# Mutations in a minibinder designed against a YecA family protein

The target is a YecA family protein from Croceibacterium xixiisoli.

Target sequence: MRIESDDSADLDFVLSALMTGAISLGEMRLWCDHAIAVLDDPPEWLLELADFDGPAAEAYTVVGFAPHGYNGSKAALAGIAVERGRVIDETFQSREAALEALRRHPDVAARFWTAFPFA

Starting binder sequence: GKTIAEKLIEILDEIIEELEKEEKEEDNEIYLKEYKKNKKEAEKLKKELEKEKDEEEKEKARKIIHKIAIIAFWIGGKNLDELFRLLKLL

The predicted pose of the binder on its target:
Amino acid sequence: MRIESDDSADLDFVLSALMTGAISLGEMRLWCDHAIAVLDDPPEWLLELADFDGPAAEAYTVVGFAPHGYNGSKAALAGIAVERGRVIDETFQSREAALEALRRHPDVAARFWTAFPFA
Amino acid sequence: GKTIAEKLIEILDEIIEELEKEEKEEDNEIYLKEYKKNKKEAEKLKKELEKEKDEEEKEKARKIIHKIAIIAFWIGGKNLDELFRLLKLL
Repeated sequence: MRIESDDSADLDFVLSALMTGAISLGEMRLWCDHAIAVLDDPPEWLLELADFDGPAAEAYTVVGFAPHGYNGSKAALAGIAVERGRVIDETFQSREAALEALRRHPDVAARFWTAFPFA
Repeated sequence: GKTIAEKLIEILDEIIEELEKEEKEEDNEIYLKEYKKNKKEAEKLKKELEKEKDEEEKEKARKIIHKIAIIAFWIGGKNLDELFRLLKLL
């Protein structure tokens, strides 16, 4: 599982999914619970993230660093949010652009359901 | 040193420059609309910060940082570390 400051692609994907609206806070917490159960020495920020209750952008302050390594389409994650019937923040990402991005990047959907099978 | 507002204005200048670069390189009309919309929002936030250089209300500053962070997230995330560092100061 890639969640460390110098190798954080899995965390980057999870927080990107939260920021885009593709997952809820509850779904992020379930991901955290699974990570805590499979890691030998889960970092303290992961324990705090498992109880996080605030705006998505503030989750980064709990983690304490900006994750890197997810280079896929963030707009496609917003498209997943739309297809899941979730509300997205259209101030910065329109429904139309999100759905177009998802059609262009089906690999993001595959990764999403691998990371969040319980969603 | 620089105030939080001055640091945020510098970050917004970098974001606007990147959005202008992406706008020039983009052929897809849907993505072009998104880049222009995000640039307008970044310019709006910059004007708000220029009017209120002496940020006495922490909640207003937190809301502006959140909005900048969302834009930064969409354009690749390179400014996110500094934005969250500034957020912790509030």

All structures and binding outcomes described here are computed predictions, not measurements.

1. F73W weakens the modelled interaction relative to the starting design, the first template. Binder F73, in helix 3, rests against the target's S16, M19, T20 and K74 and makes a backbone hydrogen bond to K74. With tryptophan the binder cannot be placed reliably, perhaps because the larger ring does not fit there. The mutation is dropped.

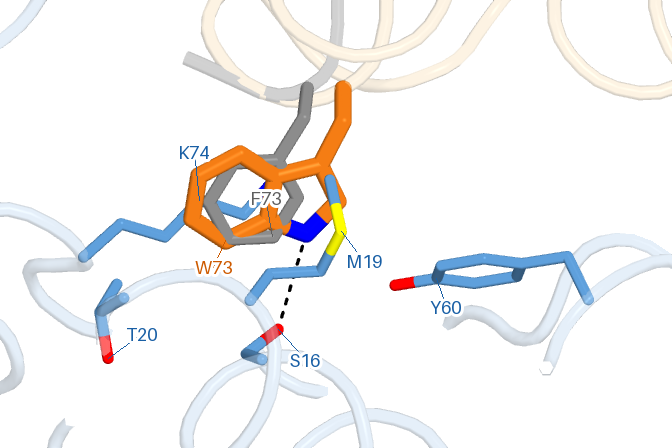
F73W beside target S16, M19, T20, Y60 and K74, with the old side chain gray, the new one orange and target residues blue. Throughout, dashed lines are the polar contacts of just the one model drawn; the text counts only contacts that most of the models share.

2. The E41Y candidate scores about level with the template. In binder helix 2, glutamate lies against target loop residue F92, and tyrosine extends that contact to T91. Meanwhile, binder H66 loses its hydrogen bond to target E58, and binder E34 its packing with target S94, which may offset any gain. E41 stays.

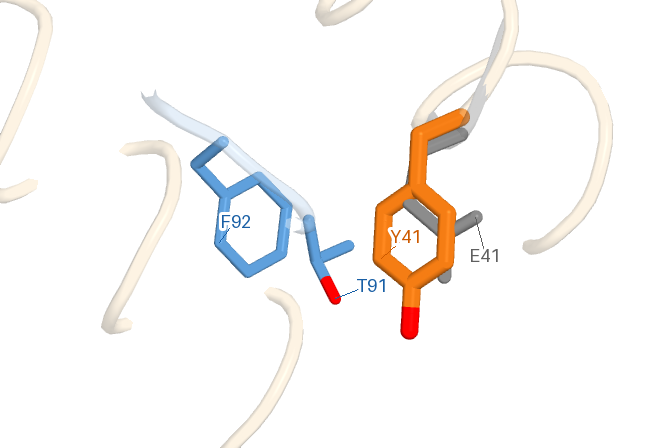
E41Y with target T91 and F92.

3. E41L also leaves the modelled interaction essentially unchanged. Leucine meets target F92 as glutamate does, so a more hydrophobic side chain appears to add little here. The template is retained.

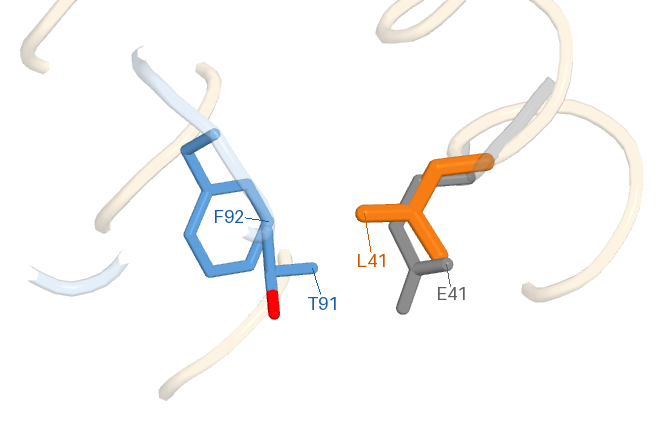
Target T91 and F92 around the E41L mutation.

4. With E34F, the candidate scores below the template. Binder E34, in helix 2, hydrogen-bonds to the side chain and backbone of target S94 and lies against Q93 and A97. Phenylalanine cannot make those bonds and may be too bulky, but the complex is too uncertain to tell which matters. It is not kept.

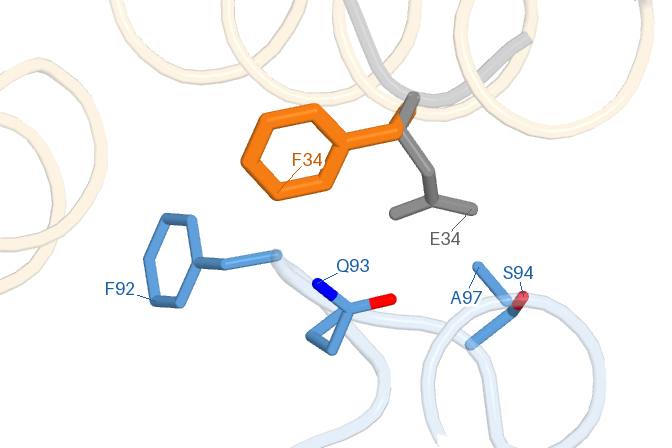
E34F near target F92, Q93, S94 and A97.

5. H66L makes the modelled interaction stronger. In binder helix 3, histidine contacts target A57 and E58 and hydrogen-bonds to E58. Leucine gives up the bond but keeps both neighbors. Nonpolar packing against the alanine methyl and the glutamate's aliphatic stem may be worth more than the polar contact. This candidate becomes the template.

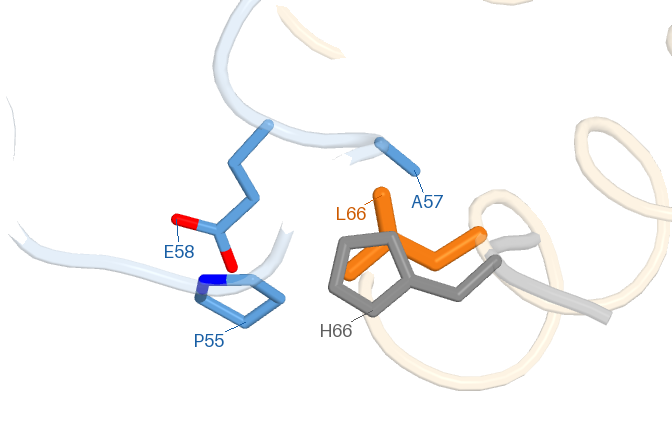
H66L alongside target P55, A57 and E58.

6. I30M scores much the same as the template. Isoleucine in binder helix 2 contacts target E96 and A97, and the longer methionine also reaches E100, while binder D81 loses its packing with target A66. The extra reach brings no evident benefit, and I30 remains.

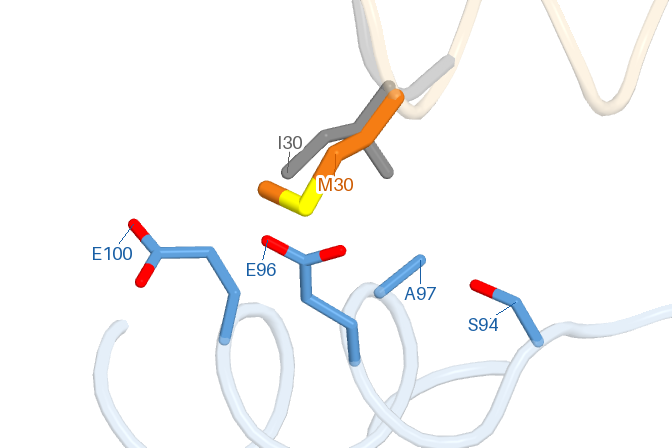
I30M with target S94, E96, A97 and E100.

7. The modelled interaction becomes far weaker with F73Q. The phenylalanine ring that fits among target S16, M19, T20 and K74 gives way to a flexible polar amide, and no dependable binding arrangement emerges. Losing that nonpolar surface is a likely cause. F73 is kept.

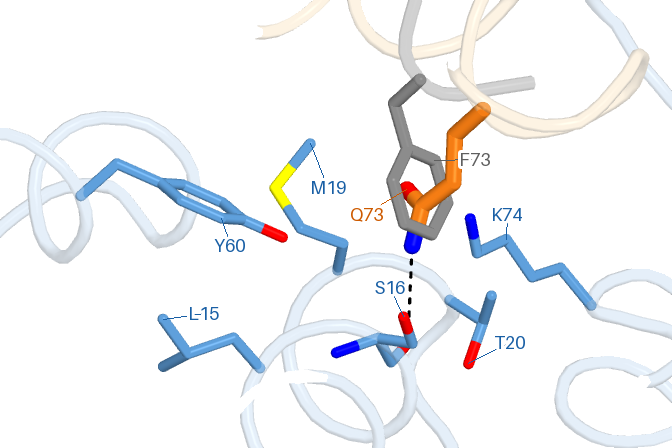
F73Q among target L15, S16, M19, T20, Y60 and K74.

8. W74T scores below the template and is discarded. Binder W74, in helix 3, spans target T20, K74, F92 and Q93, whereas threonine only grazes F92. Binder F73 also loses its backbone bond to target K74, and binder L66 its contact with E58. New contacts from binder Y31 and K37 to target A101 and T91, respectively, apparently cannot make up for the missing indole.

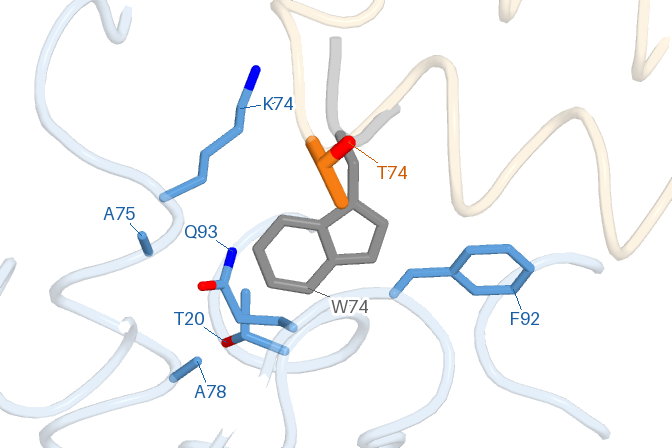
W74T with target T20, K74, A75, A78, F92 and Q93.

9. E34A/F84L strengthens the modelled interaction. Alanine gives up the hydrogen bonds to target S94 and just brushes F92. In binder helix 4, F84 contacts target A57 and Y60, while leucine instead nestles against Y60, T61, F65 and A66. Binder L80 also gains target Y60 and A66, although binder I30 loses E96 and L87 loses its packing with T61. A better helix 4 fit is plausible, but neither mutation is tested alone. Both enter the template.

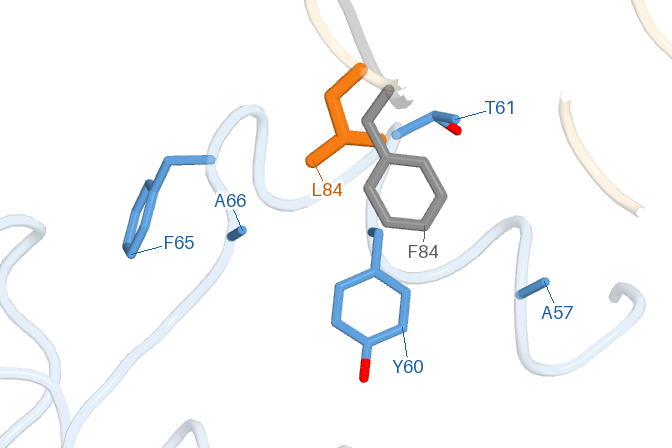
F84L beside target A57, Y60, T61, F65 and A66.

10. D81G has no appreciable effect on the modelled interaction. In this template, D81 of binder helix 4 only skims target A66 and H68, and glycine stays marginally near A66. Binder I30 regains target E96. The aspartate side chain seems to contribute little, and the template stands.

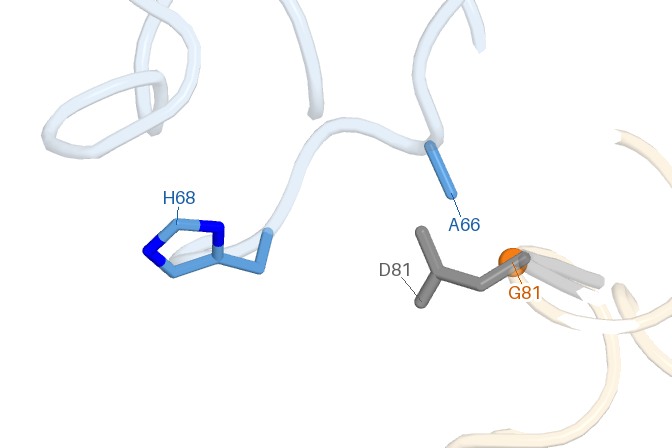
D81G near target A66 and H68.

11. The F73V candidate falls far below the template. Valine is hydrophobic, but it is short and β-branched and probably cannot cover target S16, M19, T20 and K74 as phenylalanine does. The binder's position is left unresolved. Hydrophobicity alone seems insufficient, and F73 stays.

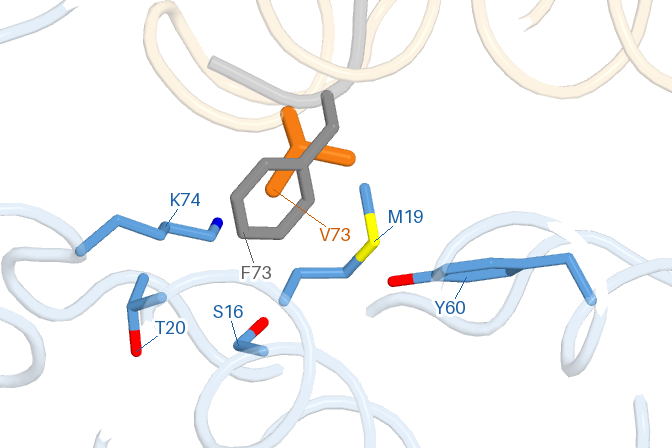
Target S16, M19, T20, Y60 and K74 around F73V.

12. N38Y/I71W/W74N makes the modelled interaction much weaker. The new aromatics at binder positions 38 (helix 2) and 71 (helix 3) contact target F92, as their predecessors do. Binder N74 keeps F92 but loses target T20, K74 and Q93, while binder L87 regains T61. Given W74T, losing the indole probably contributes, though the three effects cannot be separated. None is adopted.

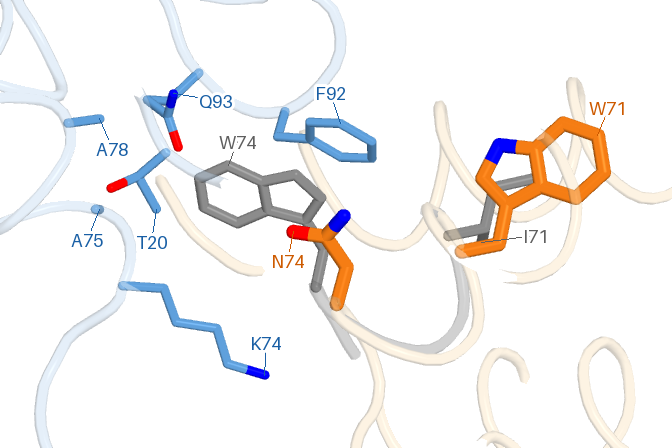
W74N and I71W with target T20, K74, A75, A78, F92 and Q93.

13. With K37E/W74F, the modelled interaction weakens. Binder position 37, in helix 2, makes only glancing contact, with target E90 and T91 as lysine and with T91 as glutamate. Binder F74 retains target T20 and F92 but loses K74 and Q93. The smaller ring may be responsible, although a new negative charge near target E90 could also matter. The pair is set aside.

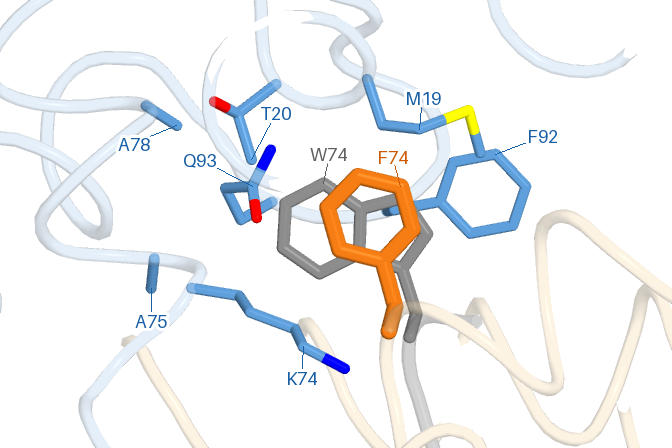
W74F among target M19, T20, K74, A75, A78, F92 and Q93.

14. L84N/K88Q scores below the template and is not retained. Asparagine contacts target T61 and hydrogen-bonds to its backbone, but gives up leucine's packing with Y60, F65 and A66. Binder L80 loses A66 as well. Position 88, also in binder helix 4, remains peripheral with either side chain, so the lost nonpolar packing at 84 is the likelier explanation.

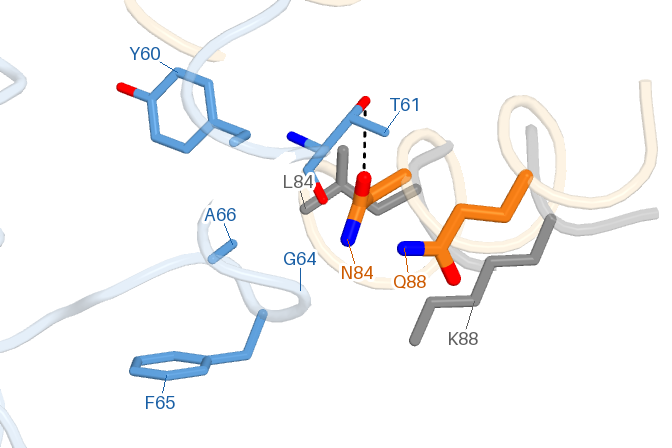
L84N and K88Q with target Y60, T61, G64, F65 and A66.

15. D81R ranks about even with the template. Arginine, like aspartate, hardly reaches target A66, and binder K88 picks up a contact with target G64. Neither removing nor reversing the charge at 81 makes a clear difference, so D81 is left in place.

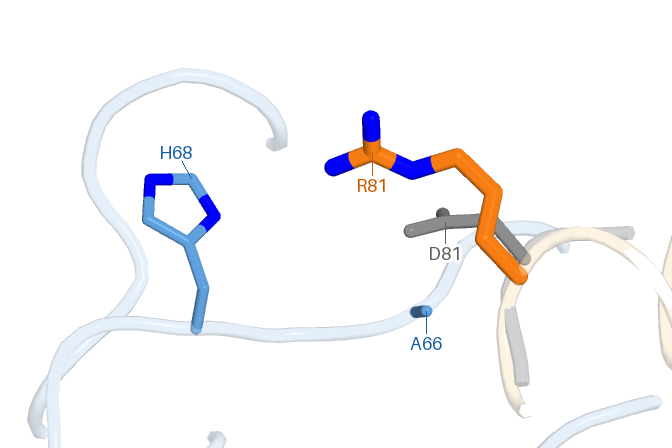
D81R next to target A66 and H68.

16. F73H/L84F/L87V scores far below the template, and the complex cannot be modelled with confidence. Histidine puts a smaller, polar ring where F73 meets target S16, M19, T20 and K74. Position 84 reverts to phenylalanine, and valine shortens a helix 4 side chain that scarcely reaches target T61. The earlier results at 73 make F73H the main suspect, without isolating it. All three are dropped.

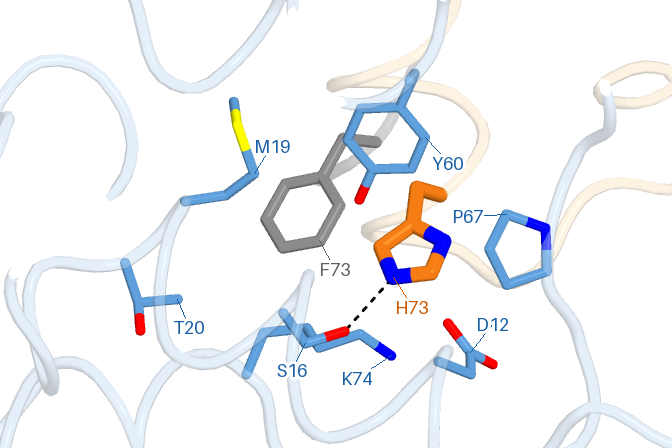
F73H with target D12, S16, M19, T20, Y60, P67 and K74.

17. The modelled interaction gets stronger with A34I/I71S/L87W. Isoleucine at 34 reaches target Q93 and A97, which alanine does not. Tryptophan at 87 turns a marginal contact with target T61 into real packing, and binder K88 gains target G64. Serine at 71 largely gives up F92. The added packing may outweigh that loss, but individual contributions are unknown. All three carry forward.

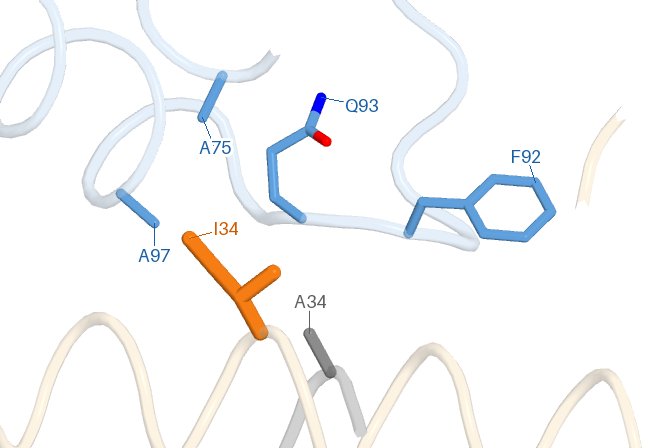
A34I near target A75, F92, Q93 and A97.

18. L66E greatly weakens the modelled interaction. Leucine's packing with target A57 and E58 is replaced by contact with P55, and the new carboxylate sits close to that of E58. Charge repulsion plausibly drives the accompanying shift of the binder. Binder W87 gains target A57 and E58, and I34 gains F92, but binder I30, K37 and N38 lose their contacts with target A97, E90 and F92, respectively. L66 is retained.

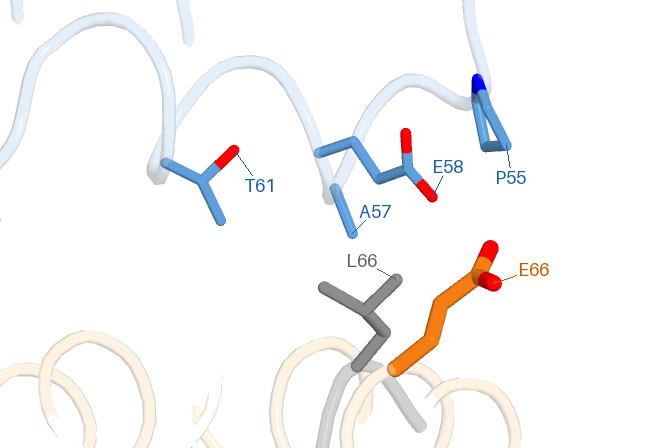
L66E beside target P55, A57, E58 and T61.

19. The K37N candidate scores above the template and replaces it. Lysine hydrogen-bonds to the backbone of target E90, whereas the shorter asparagine bonds to the backbone of F92 and also lies against that residue. Binder Y31 gains a hydrogen bond to target S73, while binder W74 loses target Q93 and L84 loses A66. A compact amide may suit this loop better than a long, flexible lysine.

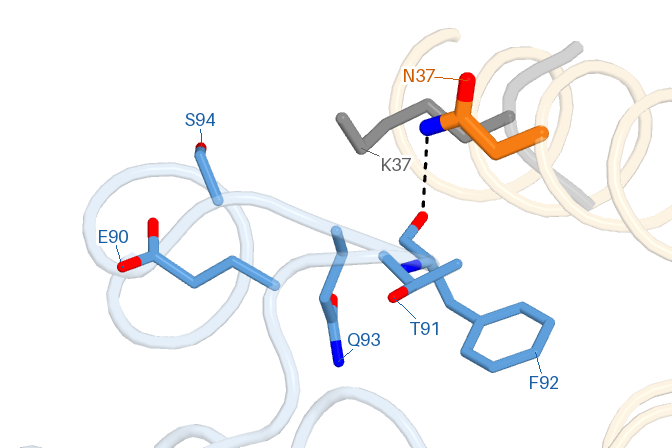
K37N with target E90, T91, F92, Q93 and S94.

The best design overall is candidate 19, which differs from the start by E34I/K37N/H66L/I71S/F84L/L87W. It scores far above the starting design, and its interface is predicted with confidence.

Final binder sequence: GKTIAEKLIEILDEIIEELEKEEKEEDNEIYLKIYKNNKKEAEKLKKELEKEKDEEEKEKARKIILKIAISAFWIGGKNLDELLRLWKLL

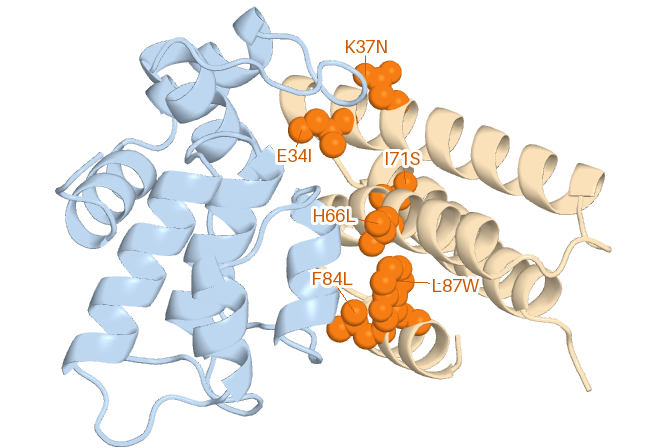
The whole final complex, with the target pale blue, the binder pale orange and side chains that differ from the start as orange spheres.

The predictions favor an interface built around two aromatics in binder helix 3. F73 fits against target S16, M19, T20 and K74, and larger, smaller and polar replacements all score lower. W74 bridges target T20, K74, A75 and F92, and every candidate that shrinks it scores lower too. Binder position 66 is best served by leucine against target A57 and E58, and a negative charge there is strongly disfavored.

In helix 4, the predictions favor nonpolar packing, with L80 and L84 against target Y60 and its neighbors and W87 against T61. In helix 2, they favor asparagine at 37, bonded to the backbone of target F92, and accommodate isoleucine at 34, where phenylalanine is best avoided. Support for I34, L84 and W87 comes only from combined mutations. Binder positions 30, 41 and 81 tolerate the substitutions tried but offer no predicted gain.